The surface this binder covers is a mixed one: strands carrying aromatic and charged side chains, a helical stretch with an exposed tyrosine and histidine, and several loops, some of them acidic. It belongs to a DUF4178 domain-containing protein from Streptosporangiaceae, and our sequence may be just one domain of that protein.

Here is the target: MVGKRLIQVRRAFYEFEGTVERDEGLIELSFSDGVSVRFDVGADGESLATREGPWVDPFAPPHSIENEEYIRTHGKYSAFDVSVEDPYREMIGREVSGVHSVIEQMGHKCSGIVIEFGDLRLLIEVVADGLYVSYSGA

And here is the starting design, a 68-residue minibinder: EQRYPGVTVRVFRNGTLRIFDLDDELLVILPLKFHKADNIRVEVEYNPTARTLFVEFADGTKVYFDLQ

Computed backbone of the complex, before any changes:
């Protein structure tokens, strides 16, 4: 990932009845070489899962009658291009300059990752079954 | 929390039901808004050849996925 140029960021957020909950959800980074990497909560709810390739919405159209009813009554997660939003906007076009794992419990579990874009840092972290993103920078 | 042929089903504390294949790849994420929190029972049928997934909740709610 180091040296790759970021061109797009997507998040998968929960949406219900026109309201989008932006507090947790997976993050997908796409680079100028055509590679996408997505980060999500691992199966244990405590580890960071990293996968290559874009996120595919399991509720992609066309919908069965049953799926339409489920979406209407419970909502779904949907992909949102957040590239033009802070903090991601300032990272678009930058190369990854560093990648650092966040290790919990004596080095046995990777619960997050820090991705550096020059002086900007993106923290991707698993907390209590959720995936959260924060940043710091100049 | 539950195992079925070819998949593992887990209920996350943030109110989602997530279904993983045997390589721990997430296949679906289902929000559980308005389901009873203390008893999430499901029946799951996964056909890995057809890449189809069926989920039925105890209250009769059904969802279907073509995971092509």
């Amino acid at each position: 990932m180091v040296g790759k140029r970021l061109i797009q960021v997507r998040r998968a957020f929960y949406e219900f009845e026109g309201t989008v909950e932006r507090d947790e959800g997976l993050i997908e980074l796409s680079f100028s070489d055509g590679v996408s990497v997505r980060f999500d909560v691992g199966a244990d709810g405590e580890s960071l899962a990293t996968r290559e390739g874009p996120w595919v919405d399991p509720f992609a159209p066309p919908h069965s009658i049953e799926n339409e009813e489920y979406i209407r009554t419970h909502g779904k997660y949907s992909a949102f291009d957040v590239s033009v939003e802070d903090p991601y906007r300032e990272m678009i076009g930058r190369e990854v300059s560093g990648v650092h794992s966040v290790i919990e419990q004596m080095g046995h579990k990777c619960s997050g990752i820090v991705i550096e874009f020059g002086d900007l840092r993106l923290l991707i972290e698993v907390v209590a079954d959720g995936l959260y993103v924060s940043y710091s920078g100049a | 929390e539950q195992r079925y042929p070819g998949v593992t089903v887990r209920v996350f504390r943030n109110g989602t039901l997530r279904i993983f294949d045997l390589d721990d790849e997430l296949l679906v994420i289902l929000p559980l808004k308005f389901h009873k929190a203390d008893n999430i029972r499901v029946e799951v049928e996964y056909n890995p050849t057809a890449r189809t997934l069926f989920v039925e909740f105890a209250d009769g709610t059904k969802v279907y996925f073509d995971l092509q």

Every structure and every effect we discuss comes from computational prediction, and nothing has been measured. Each mutant carries one or more swaps in the binder and is compared with the template, meaning the best design up to that point.

We begin with mutant L32K/K33M/L67A, and predicted binding is diminished. In the template, binder loop residue Lys33 forms a salt bridge with the target's Glu21, rests against Tyr14 and Phe16, and hydrogen-bonds through its backbone to His74. Both leucines only graze the target. Methionine cannot make that salt bridge, which may matter, but the mutant has no reliable modelled placement, so we cannot inspect its contacts.

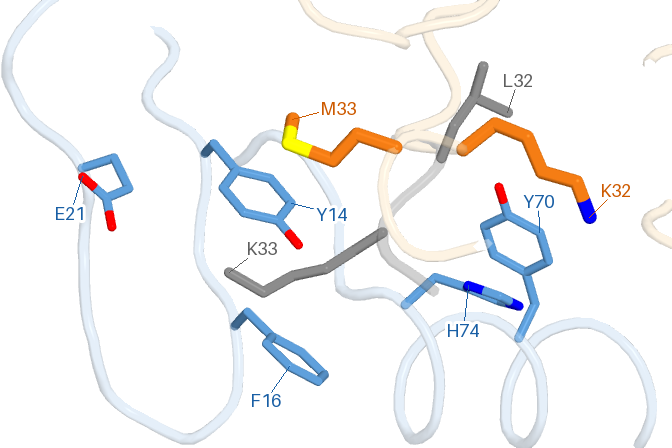
K33M and L32K near target Tyr14, Phe16, Glu21, Tyr70 and His74, with old side chains gray, new ones orange and target residues blue. Here and below, any dashes link polar atoms that lie close in one sampled model; some don't hold up in repeat predictions, and the text doesn't count them.

For H35M, the predicted affinity is improved. The binder's His35, in the same loop, packs against the target's His74 and hydrogen-bonds to it. Methionine gives up the hydrogen bond but lies against both His74 and Tyr70, suggesting that a flexible, nonpolar chain suits these helix rings. This becomes the template.

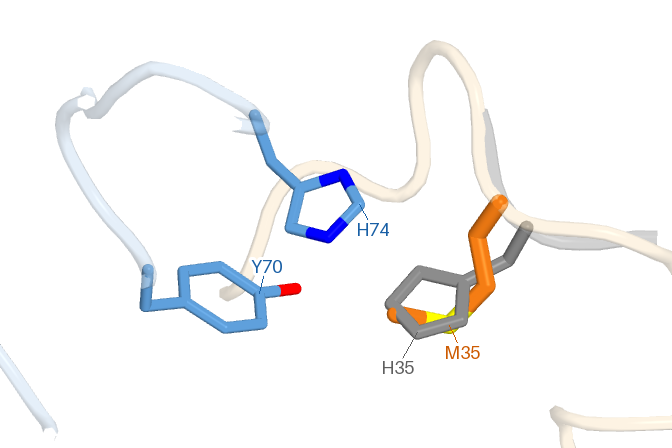
H35M beside target Tyr70 and His74.

F34Q/V63G/D66R is predicted to be unfavorable for binding. Binder Gln34 keeps the phenylalanine's contact with target Phe16, adds His74 and hydrogen-bonds to Tyr14. On the seventh strand, however, Gly63 loses the valine's packing on target Tyr70, as does the binder's Met35, while position 66 makes no lasting contact either way. Uncovering Tyr70 is a plausible cost, though we cannot separate the swaps.

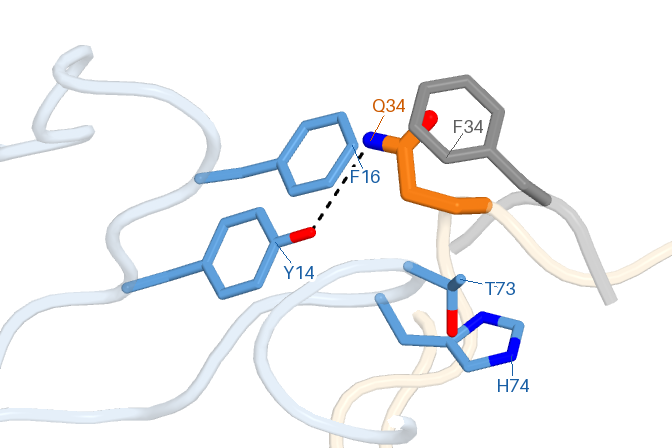
F34Q with target Tyr14, Phe16, Thr73 and His74.

Honestly, the T61A mutant looks like a step backward in the prediction. Binder Thr61, at the start of that seventh strand, leans on target Tyr70, and alanine no longer makes steady contact. The binder's Pro31 also shifts from Tyr70 to His74. Threonine's extra bulk probably helps enclose the tyrosine.

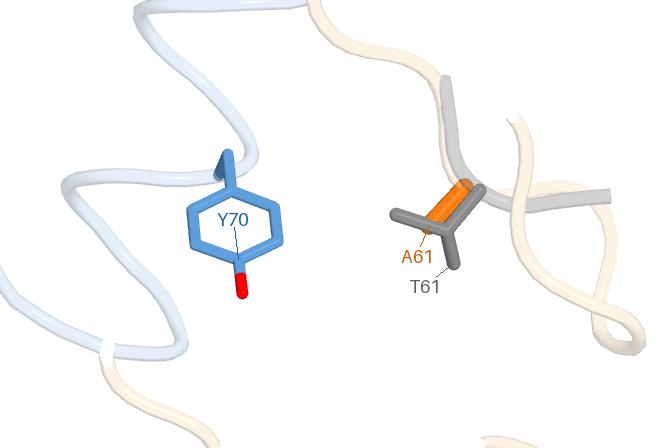
T61A next to target Tyr70.

With D24G, computed binding comes out stronger than for the template. Binder loop residue Asp24 touches target Ala43 and hydrogen-bonds through its backbone to Arg51. Glycine keeps only the backbone bond, but the binder's Arg10 gains a hydrogen bond to the backbone of target Asp44 and a salt bridge with Asp129. Perhaps removing a carboxylate near an acidic target loop lets this region settle. We carry Gly24 forward alongside Met35.

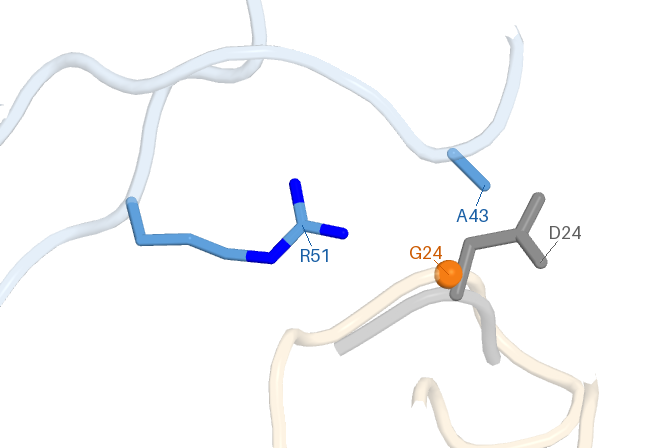
D24G with target Ala43 and Arg51.

Now mutant G24D/F34R/M35R: predicted binding is greatly diminished. With aspartate back, binder Arg10 loses those new interactions, and Arg18 loses a salt bridge to the target's Glu24. Binder Arg34 still packs on target Phe16 and adds His74, while Arg35 keeps His74 but lets go of Tyr70. Undoing both earlier gains could explain the drop, so this says little about Arg34 itself.

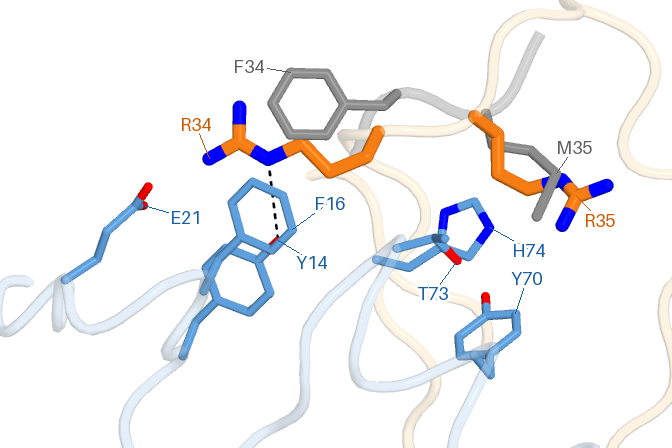
F34R and M35R among target Tyr14, Phe16, Glu21, Tyr70, Thr73 and His74.

For T16S, the modelled affinity is compromised. Position 16, on the binder's third strand, packs against target Tyr77 with either residue. Elsewhere some contacts appear and others go, including the salt bridge from binder Arg18 to target Glu24. Threonine's branched side chain favors strands and may steady this one, but the local contact does not explain the loss.

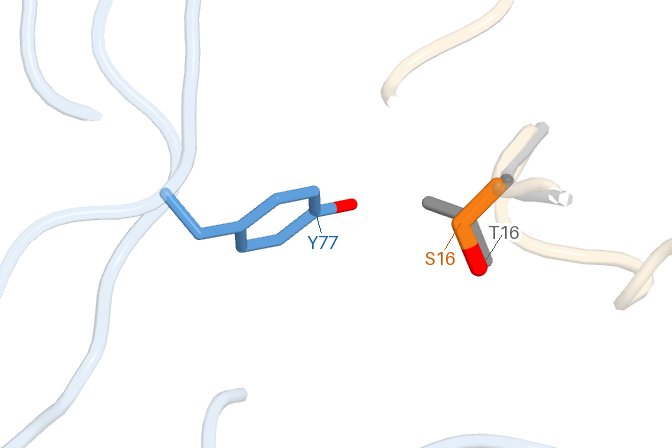
T16S against target Tyr77.

V63A is predicted to be strongly unfavorable for binding. The binder's Val63 packs on target Tyr70 from the seventh strand, whereas alanine merely brushes Tyr70 and Asn67. Neighboring binder Lys62 picks up target Glu66. In this template, the lost nonpolar contact may be what costs us.

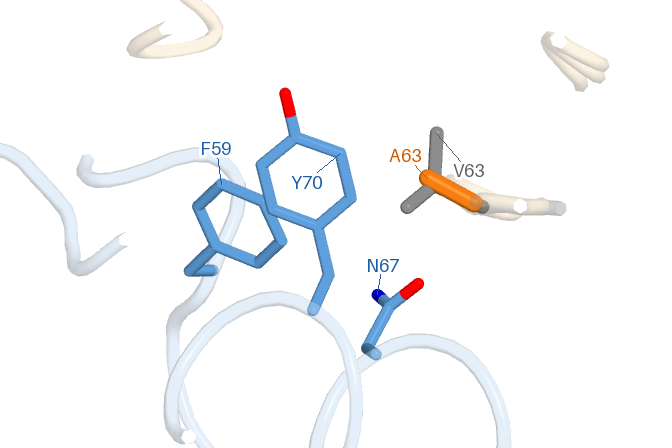
V63A with target Phe59, Asn67 and Tyr70.

The K33V mutant looks, by prediction, like a step backward. Valine keeps the backbone hydrogen bond to target His74 and packs on Phe16 and His74, but gives up lysine's contact with Tyr14 and its salt bridge to Glu21. Binder Phe34 also comes off Phe16. This loop position seems to want length and positive charge, which would fit the earlier methionine mutant too.

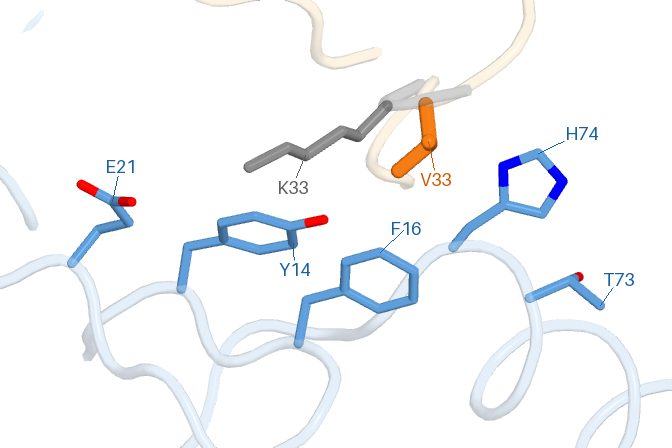
K33V with target Tyr14, Phe16, Glu21, Thr73 and His74.

With F20L/D23N/E25R, predicted binding comes out far weaker than for the template. On the binder's third strand, Phe20 covers target Gly42 and Ala43, while leucine reaches only Ala43. In the following loop, Asn23 preserves the backbone bond to target Arg51, but Arg25 loses the glutamate's salt bridge to Arg38. Placing a positive charge near those arginines is a likely culprit, although it is not tested alone.

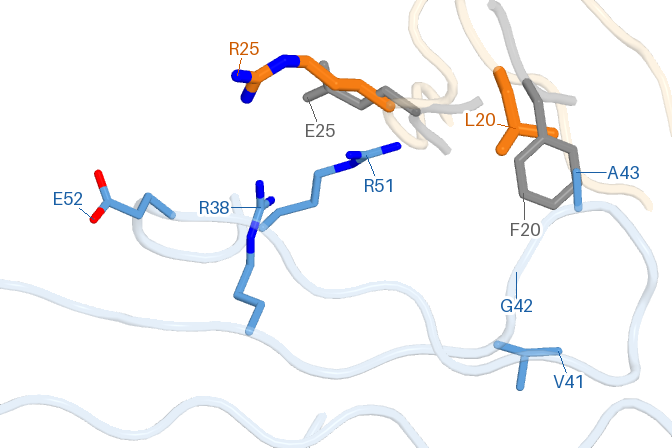
E25R and F20L with target Arg38, Val41, Gly42, Ala43, Arg51 and Glu52.

In mutant L32V, computed binding is preserved. Leucine and valine both just skim target Tyr70 from the binder's loop, so there is presumably little to lose, even though binder Lys33 drops its contacts with target Tyr14 and His74. The template keeps leucine.

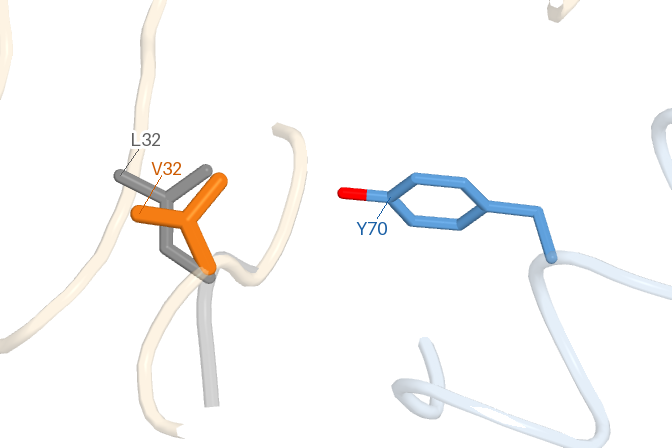
L32V near target Tyr70.

For F20A/E25Q/V28Y, the predicted affinity is severely compromised. These swaps remove the ring over target Gly42 and Ala43, neutralize the partner of Arg38, and put a bulky tyrosine where the binder's fourth strand meets target Pro58. Any of them could hurt, and the complex is too uncertain to tell us which.

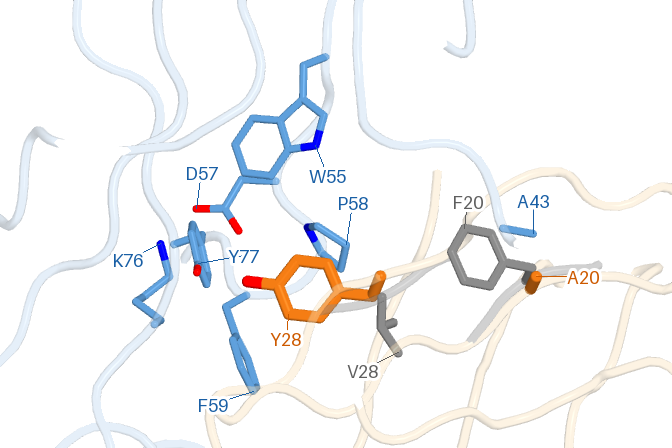
V28Y and F20A with target Ala43, Trp55, Asp57, Pro58, Phe59, Lys76 and Tyr77.

Y64W is predicted to be neutral for binding. Like tyrosine, tryptophan on the binder's seventh strand packs against target Glu66 and hydrogen-bonds through its backbone to Asn67. The larger ring apparently fits without adding anything useful, and we stay with tyrosine.

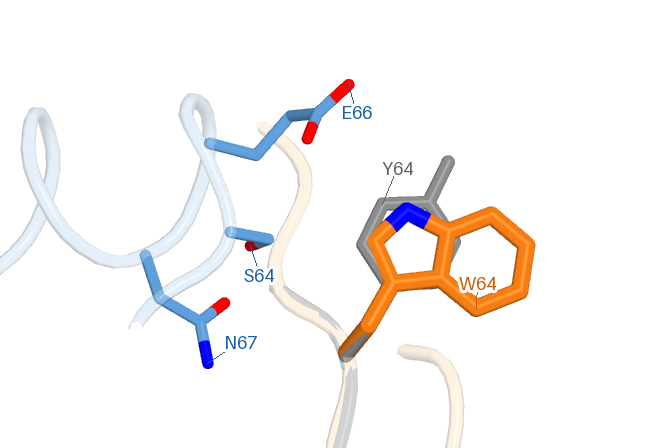
Y64W with target Ser64, Glu66 and Asn67.

Honestly, the G15L/F34R/I40R mutant looks like an improvement in the model. Binder Arg34 packs on target Phe16 as phenylalanine did, while positions 15, in a strand, and 40, in a loop, make no steady target contact before or after. Binder Pro31 regains target Tyr70, but Arg10 loses its bridge to Asp129 and Lys33 its bond to His74. These contacts do not account for the gain, and no single swap can claim it. All three enter the template.

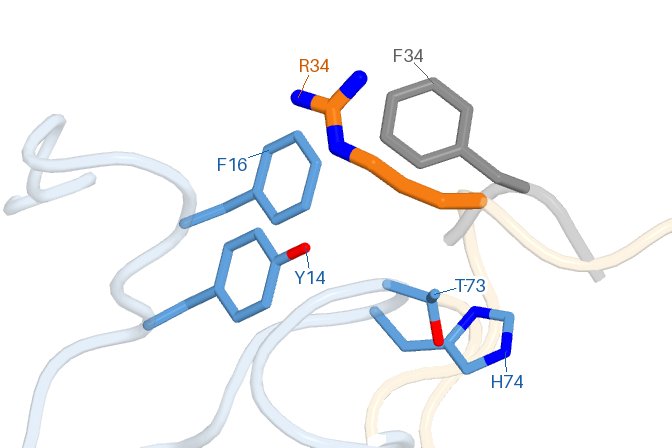
F34R with target Tyr14, Phe16, Thr73 and His74.

With Y4F, predicted binding comes out about equal to the template. Neither residue engages the target from the binder's first strand, so the hydroxyl seems dispensable. Binder Asp23 loses its bond to target Arg51, and Lys33 its packing on Tyr14, without apparent cost. Tyr4 stays.

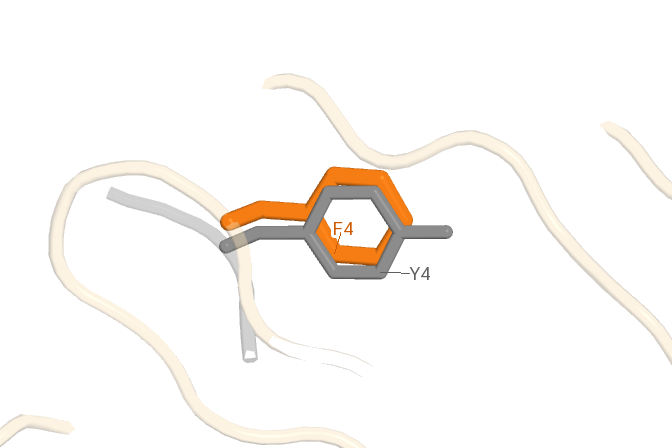
Y4F, with no target residue close enough to be drawn.

We return to mutant V63A, now in the newer template, and predicted binding is preserved. Binder Val63 here packs on target Phe59 and Tyr70, alanine only grazes Asn67, and binder Lys62 again picks up Glu66. Much the same contact changes accompanied a large penalty earlier, so they do not explain the difference. The value of this valine may depend on the rest of the binder, and we leave it in place.

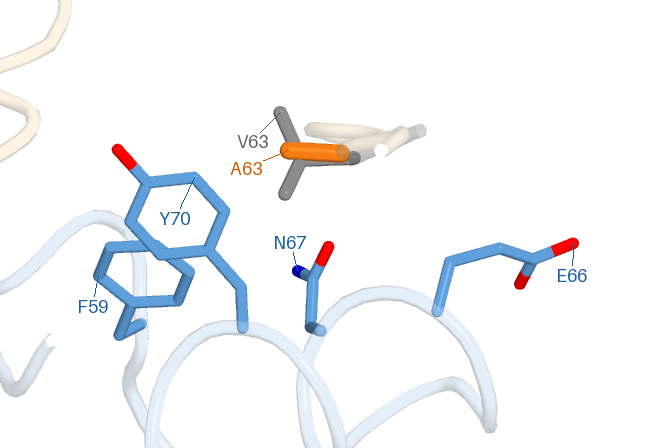
V63A with target Phe59, Glu66, Asn67 and Tyr70.

The best design overall therefore carries G15L/D24G/F34R/M35 in place of the starting residues, that last change being H35M, together with I40R. It is predicted to bind far better than the starting design, with a confidently modelled interface.

Its sequence is: EQRYPGVTVRVFRNLTLRIFDLDGELLVILPLKRMKADNRRVEVEYNPTARTLFVEFADGTKVYFDLQ

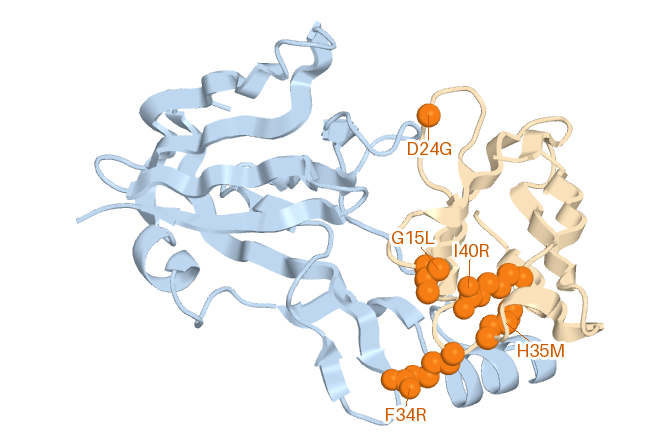
The whole final complex, with the target pale blue, the binder pale orange and side chains that differ from the start as orange spheres.

So what does this target want? The predictions favor close packing around its Tyr70 and His74, supplied by binder Thr61, Val63 and a flexible, nonpolar Met35. Shrinking Thr61 costs predicted binding, and shrinking Val63 is risky in some backgrounds. Binder Leu30, Pro31, Phe57 and Phe65 complete the cover over target Tyr70, Phe59 and Pro58, though none is varied here.

The predictions also favor matched charges: binder Lys33 against target Glu21 and, on evidence from combined swaps only, Glu25 against Arg38 and Arg51, with the ring of Phe20 over Gly42 and Ala43. Binder Arg13 and Arg18, both untested, pair with the acidic target residues Asp129, Glu24 and Asp40. Glycine is preferred to aspartate at binder position 24, and threonine to serine at 16. Arg34 is favored in company with Leu15 and Arg40, while positions 4, 32 and 64 tolerate conservative swaps. What the predictions warn against is stripping side chains from around the target's Tyr70, or removing and reversing the charges that meet its glutamate and arginines.